# Mutating a minibinder against bacterial gamma-glutamylcyclotransferase

Target sequence: MKGRVMLYGAYGANLNKESMKIRCPDAKPMISFHLKGYRLVFNSVADIVKDPKGTVPIVLWKITKKCEKALDRFEGYPFLYNKIRVQLDIPGAKGKIMLYVMRRKGIAIPPISYFKTIEEGYDDFGLDKTYLYSAKAKASEYQELNLNLARKVGS

Starting binder: MKELFEVFRFGYSLMLESVKDDPEELEKFLKEWIEFMKKAKKADNDDDRDDILHEYLNLMLKYAPKRFPN

Predicted starting complex, target first:
């Protein structure tokens, strides 16, 4: 669809304005909001998973088809990340939005430099970093649990 | 499979651009990339492909710090 503007919801490294400028120079940020029914996780990189009681901070980007093609290359679509579409009806944003979600689910601690890139993105948009730290803490807890299970089986 | 290797080619170009001016990092990256590609070419089932995608992600996070996926 040539020339049509599309809505993209970012929750990870693409919150970082510097990173998005490189990946998608034509993208325009619109609003931030909390997406209900999902929870932020780390599977080395950022992902979201369904959670009826969860919310996740999102920045909505207005993007072109050219931008989406560029993002698809960075995201390794459809092999690393796949797409979901979510209907929004909130002040300032109405319609279907696209988000990237990891094709293979899992929990793994994010690398330090990658995590700092997301922290900067949270700062860029004034987002509540407790969501970010909670997801990282869960990844650390998951790793500790797995190490304990491996020691018991190996014993 | 041809589409998957196009993803890898794109990632290779990003990682190479990131390390090209540091001879020590370039040599380390190229050695790891050659070993990765040997594994990727041998992948012949869904589990192998998932494993090589995970390894690819780790290489991107290591060598292309400003080009991370999502």
């Amino acid at each position: 669809m040539k020339g049509r503007v599309m809505l993209y919801g970012a929750y990870g490294a693409n919150l970082n304005k510097e990173s998005m400028k490189i990946r998608c120079p034509d993208a325009k940020p619109m609003i931030s909001f909390h997406l209900k029914g999902y929870r932020l996780v780390f599977n080395s990189v950022a992902d979201i998973v369904k959670d009826p009681k969860g919310t996740v901070p999102i920045v909505l980007w207005k993007i072109t088809k050219k931008c989406e093609k560029a993002l698809d290359r960075f995201e390794g679509y459809p092999f690393l990340y796949n797409k979901i579409r979510v209907q929004l009806d909130i002040p300032g944003a109405k319609g279907k939005i696209m988000l990237y979600v990891m094709r293979r689910k899992g929990i793994a601690i994010p690398p330090i430099s990658y995590f700092k890139t997301i922290e900067e993105g949270y700062d860029d948009f004034g987002l509540d970093k407790t969501y970010l730290y909670s997801a990282k803490a869960k990844a650390s807890e998951y790793q500790e649990l797995n190490l304990n299970l491996a020691r018991k089986v190996g014993s | 499979m041809k589409e998957l290797f196009e993803v890898f080619r794109f990632g290779y170009s990003l990682m190479l651009e990131s390390v090209k001016d540091d001879p020590e990092e370039l040599e380390k990256f190229l050695k790891e990339w050659i070993e990765f590609m040997k594994k990727a070419k041998k992948a012949d089932n869904d589990d192998d492909r998932d494993d090589i995608l995970h390894e690819y992600l780790n290489l991107m996070l290591k060598y292309a710090p400003k080009r991370f996926p999502n």

All structures and outcomes here came from computation, so "help" and "hurt" describe predictions rather than measured binding.

## Leucine 57 to histidine, lysine 66 to leucine

These binder mutations were expected to hurt, leaving the starting design as the incumbent. His57 kept leucine's contact with target Val45 and added Leu80 and Met102, while Leu66, like the lysine, only grazed the target. A polar ring may have suited that greasy patch poorly, but neither mutation was tested alone.

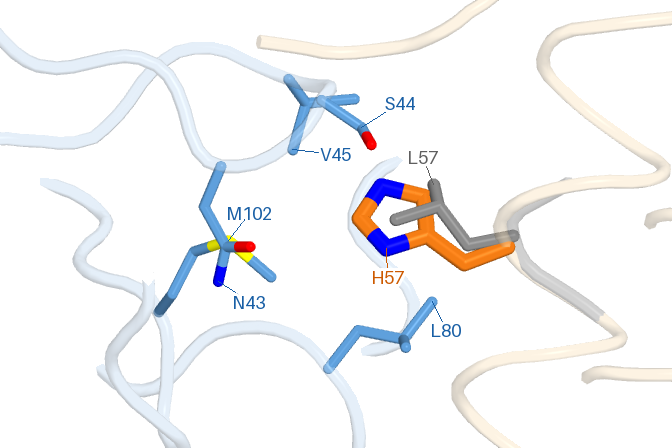
Leucine 57 to histidine near target Val45, Leu80 and Met102, with the old side chain gray, the new one orange and target residues blue. The close-ups each come from a single predicted structure, whose polar contacts are dashed; the discussion ignores those that don't recur across predictions.

## Leucine 4 to methionine, aspartate 50 to glutamate

The pair was predicted to make little difference and was dropped. Met4 lay against target Phe79 as leucine had. Glu50 added salt bridges to target Arg103 and Arg104, a sensible charge match that brought no net gain.

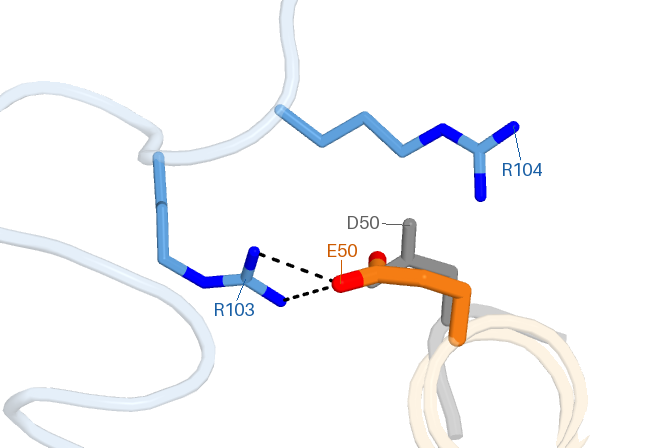
Aspartate 50 to glutamate, beside target Arg103 and Arg104.

## Leucine 4 to serine, aspartate 51 to serine

This change was expected to hurt. Ser4 hardly reached target Phe79, and Ser51 lost a faint contact with target Arg104. Small, polar serine was probably a poor substitute for leucine against an aromatic ring.

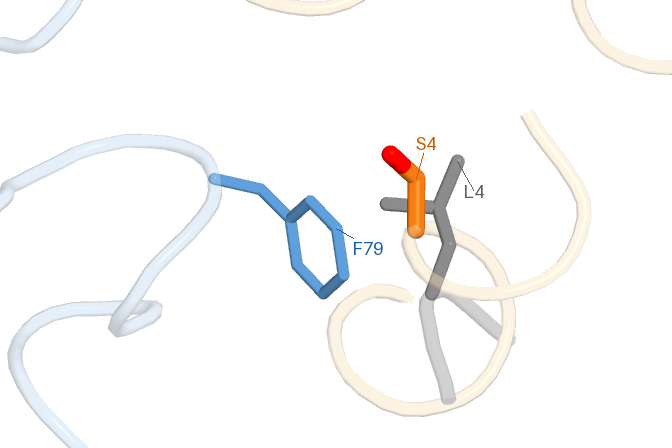
Leucine 4 to serine, beside target Phe79.

## Leucine 4 to tryptophan, tyrosine 56 to phenylalanine

The prediction was that these mutations would hurt. Trp4 still rested on target Phe79, but Phe56 lost tyrosine's contact with target Leu80, and binder Pro69 left target Tyr81. Either those losses or tryptophan's bulk could have been responsible.

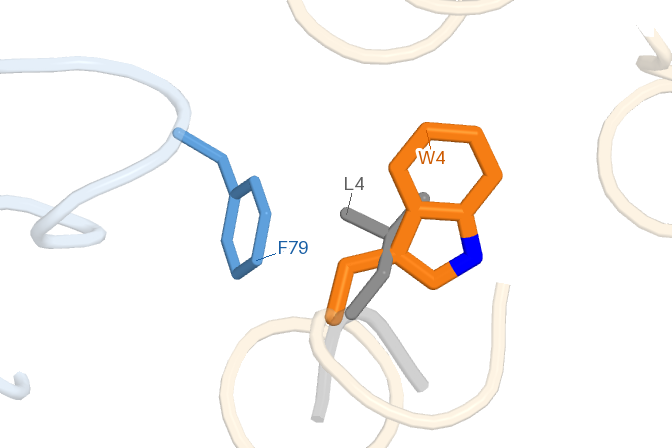
Leucine 4 to tryptophan, beside target Phe79.

## Leucine 14 to tyrosine, asparagine 70 to aspartate

Together, these were expected to hurt. In the incumbent, Leu14 touched target Phe74, and the terminal Asn70 hydrogen-bonded to target Tyr11, Ala13, Glu75 and Tyr114. The mutant could not be placed reliably, so repulsion between Asp70 and target Glu75 was only a possibility.

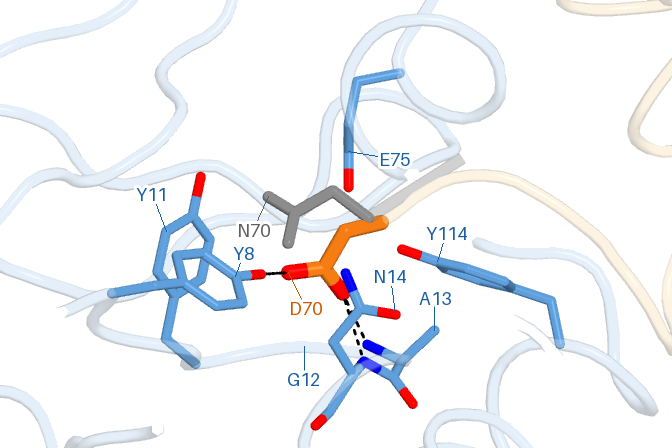
Asparagine 70 to aspartate, among target Tyr11, Ala13, Glu75 and Tyr114.

## Leucine 4 to lysine, asparagine 70 to lysine

The lysines were expected to hurt badly, and the mutant's position on the target was uncertain. Long, charged side chains may have disturbed Leu4's hydrophobic contact with target Phe79, the hydrogen bonds around binder Asn70, or both.

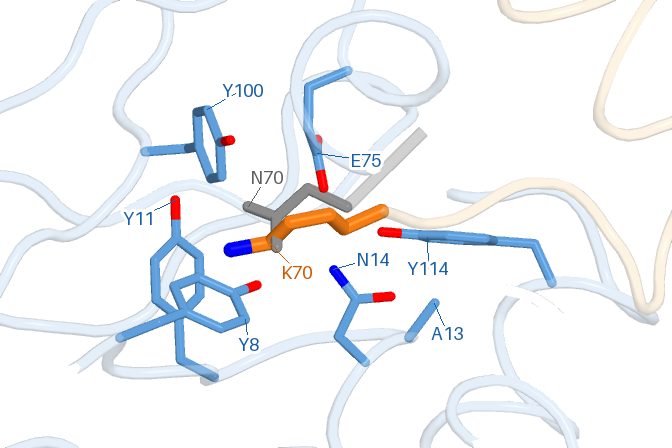
Asparagine 70 to lysine, among target Tyr8, Tyr11, Glu75 and Tyr114.

## Histidine 54 to aspartate, lysine 66 to arginine

These mutations were expected to help, and the mutant became the incumbent. Where His54 had only brushed target Arg104, Asp54 formed a salt bridge from the third helix. In the binder's tail, Lys66 had skimmed target Arg23, whereas Arg66 lay against target Ser113, hydrogen-bonded to Thr117 and formed a salt bridge with Glu120. Better charge pairing at either site could explain the gain.

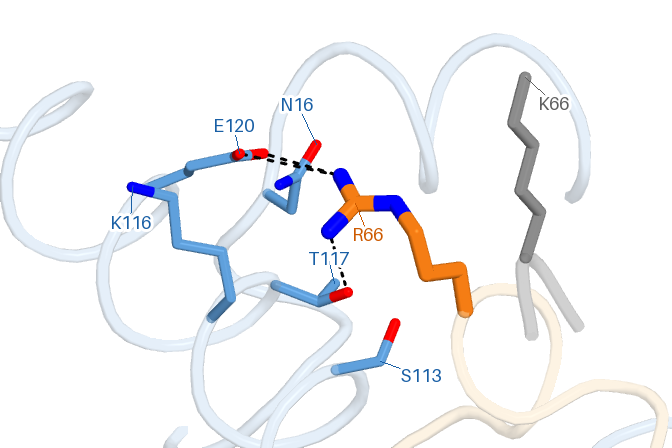
Lysine 66 to arginine, near target Ser113, Thr117 and Glu120.

## Phenylalanine 10 to tyrosine, proline 69 to asparagine

This combination was predicted to hurt a great deal. Tyr10 preserved phenylalanine's contacts with target Arg73 and Phe74. Pro69 had nestled against target Arg23, Phe74 and Glu75, but Asn69 made only glancing contacts, and binder Asn70 lost its backbone hydrogen bond to target Tyr114. Proline's rigid ring may have been holding the tail in place.

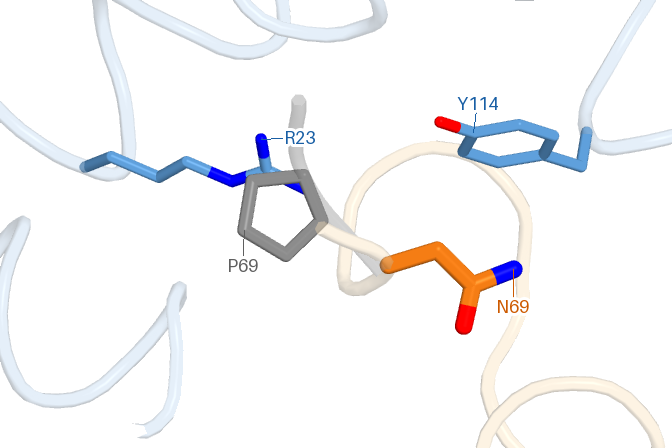
Proline 69 to asparagine near target Arg23 and Tyr114, with the old binder laid onto the new pose.

## Leucine 4 to isoleucine, arginine 67 to isoleucine

No real change was expected, and the incumbent stayed. Ile4 maintained the hydrophobic contact with target Phe79. Binder residue 67 hydrogen-bonded to target Arg23 through its backbone both before and after, which probably made its side chain replaceable.

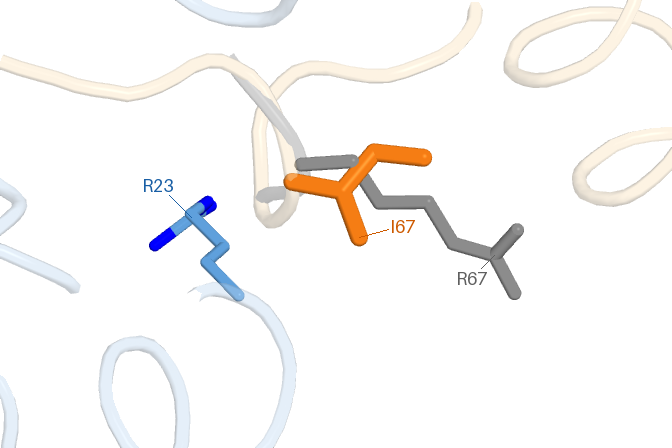
Arginine 67 to isoleucine, beside target Arg23.

## Aspartate 54 to threonine, phenylalanine 68 to tyrosine

The predicted effect was about neutral, so neither mutation was kept. Thr54 gave up the salt bridge to target Arg104. Tyr68 traded phenylalanine's contacts with target Val45 and Leu80 for Ser113, Tyr114 and Thr117, and hydrogen-bonded to Ser113 and Arg23. Gains and losses may have cancelled.

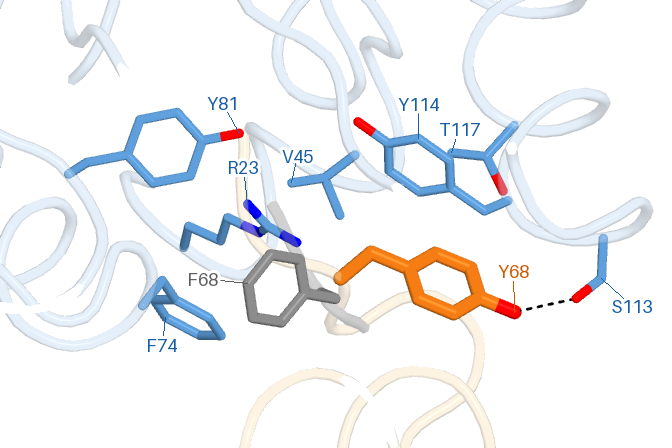
Phenylalanine 68 to tyrosine, among target Arg23, Val45, Ser113, Tyr114 and Thr117.

## Phenylalanine 10 to tyrosine, leucine 14 to alanine

These first-helix mutations were expected to hurt. Tyr10 again stayed against target Arg73 and Phe74, but Ala14 no longer reached Phe74. Lost hydrophobic contact was a plausible cause, though tyrosine could not be cleared, since both mutants carrying it fared worse.

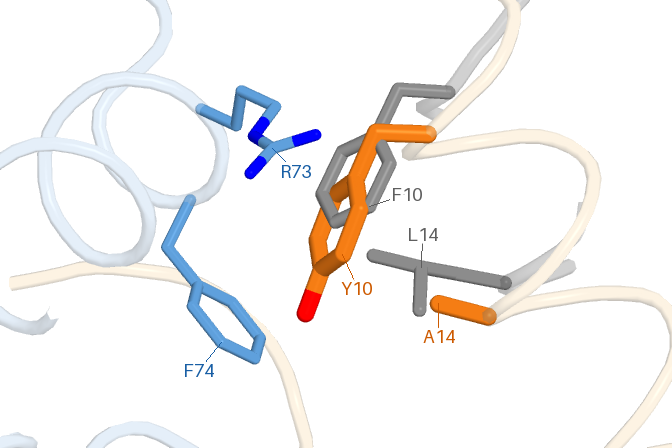
Phenylalanine 10 to tyrosine and leucine 14 to alanine, beside target Arg73 and Phe74.

## Methionine 1 to asparagine, arginine 67 to leucine

Predicted to help, this pair was carried into a new incumbent. Neither methionine nor asparagine at the binder's start touched the target consistently, and Leu67 retained arginine's backbone hydrogen bond to target Arg23. The contacts did not explain the improvement.

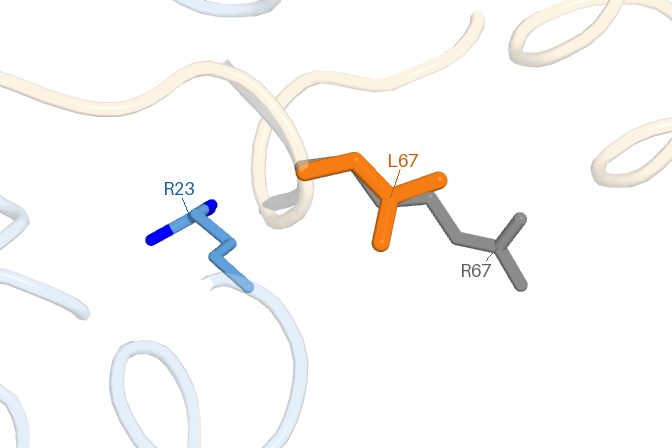
Arginine 67 to leucine, beside target Arg23.

## Leucine 53 to valine, phenylalanine 68 to glutamate

This pairing was expected to help, and both mutations joined the incumbent. The smaller Val53 still met target Phe79 and Leu80. Glu68 left phenylalanine's partners, target Val45 and Leu80, to lie against Tyr114 and make a backbone hydrogen bond to Arg23. Binder Leu57 and Pro69 picked up target Leu80, while binder Tyr56 and Leu61 lost contacts. The benefit may have come from this wider repacking, as Glu68 formed no salt bridge.

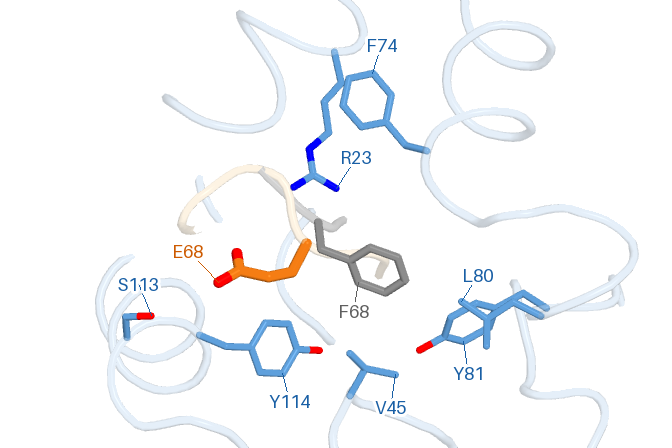
Phenylalanine 68 to glutamate, among target Arg23, Val45, Leu80 and Tyr114.

## Valine 53 to leucine, asparagine 70 to glutamine

These were expected neither to help nor to hurt, and the incumbent stood. Leu53 covered target Phe79 and Leu80 as valine had. Gln70 preserved asparagine's backbone hydrogen bonds, while its longer side chain bonded to target Tyr8 and the backbone of Tyr11 and Gly12. The site seemed to accept either neutral amide.

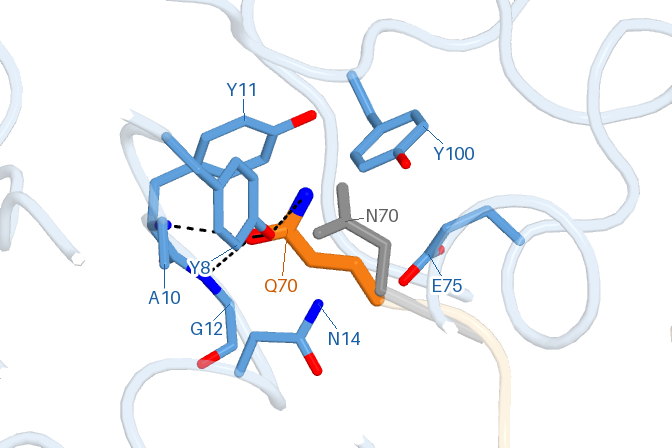
Asparagine 70 to glutamine, among target Tyr8, Tyr11, Gly12 and Asn14.

## Proline 69 to phenylalanine, asparagine 70 to glutamine

Here the mutations were expected to hurt severely. Phe69 kept proline's contacts with target Leu80 and Tyr81 and added Val45, Phe74 and Glu75, and Gln70 held the terminal backbone bonds. Although salt bridges appeared elsewhere, binder Arg66 lost its bonds to target Arg23, Thr117 and Glu120. Because glutamine had just been tolerated, replacing proline was the likelier cause, perhaps by reshaping the tail.

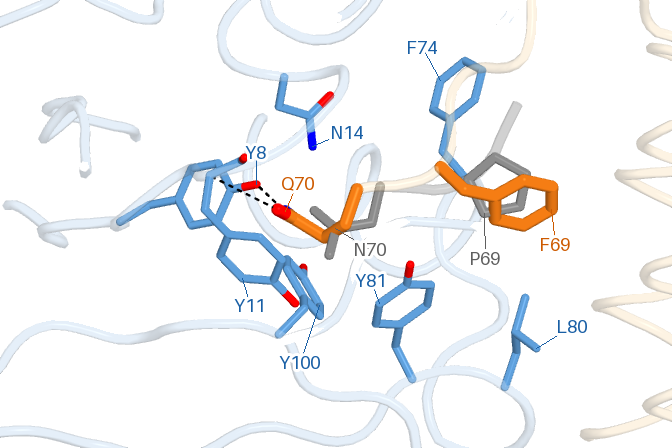
Proline 69 to phenylalanine and asparagine 70 to glutamine, among target Tyr8, Tyr11, Phe74, Leu80 and Tyr81.

## Valine 7 to threonine, valine 53 to tyrosine

The prediction was that this pair would hurt greatly. Val7 had sat against target Gly76 and Phe79, and Val53 against target Phe79 and Leu80. No dependable pose emerged for the mutant, so threonine's polarity and tyrosine's bulk remained only suspects.

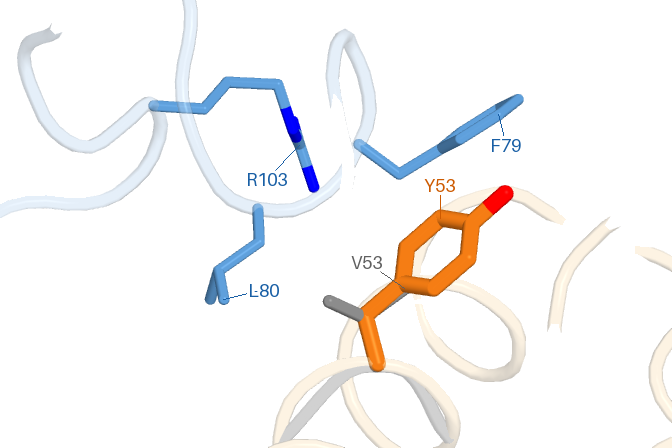
Valine 53 to tyrosine near target Phe79, Leu80 and Arg103, with the mutant laid onto the earlier design's pose.

## The final design

The best design was the last incumbent: NKELFEVFRFGYSLMLESVKDDPEELEKFLKEWIEFMKKAKKADNDDDRDDIVDEYLNLMLKYAPRLEPN

It carried methionine 1 to asparagine, leucine 53 to valine, histidine 54 to aspartate, lysine 66 to arginine, arginine 67 to leucine and phenylalanine 68 to glutamate. It was predicted to be far better than the start, with a confidently modelled interface.

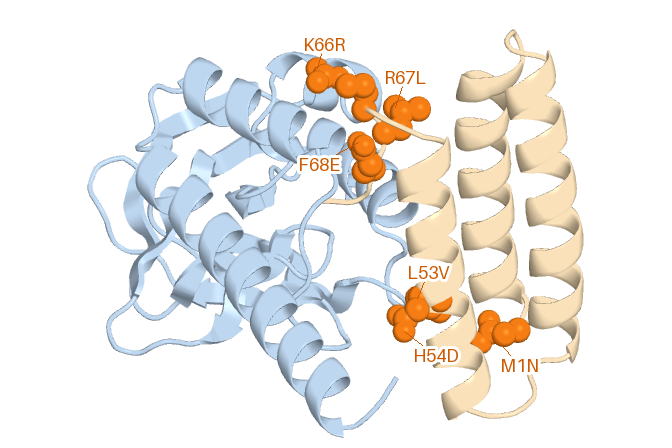
The final complex, with the target pale blue, the binder pale orange and side chains that differ from the start as orange spheres.

## What this target wants from a binder

Mutations always came in pairs, so preferences at single positions are inferences. Along the binder's helices, the predictions favored hydrophobic side chains: Leu4, Val7 and Val53 around target Phe79, Phe10 and Leu14 on target Phe74, and Leu57 on target Val45 and Leu80. Methionine or isoleucine was tolerated at position 4, and leucine at 53. Acidic binder residues at 50 and 54 complemented target Arg103 and Arg104.

In the tail, the predictions favored Arg66 reaching target Thr117 and Glu120, proline at 69, and a neutral amide at 70 beside target Tyr11. Positions 67 and 68 were more permissive, with leucine and glutamate in the best design.

The predictions argued against replacing binder Pro69, putting a charged side chain at 70, or making the hydrophobic helix positions much smaller, bulkier or more polar, even when the change added contacts.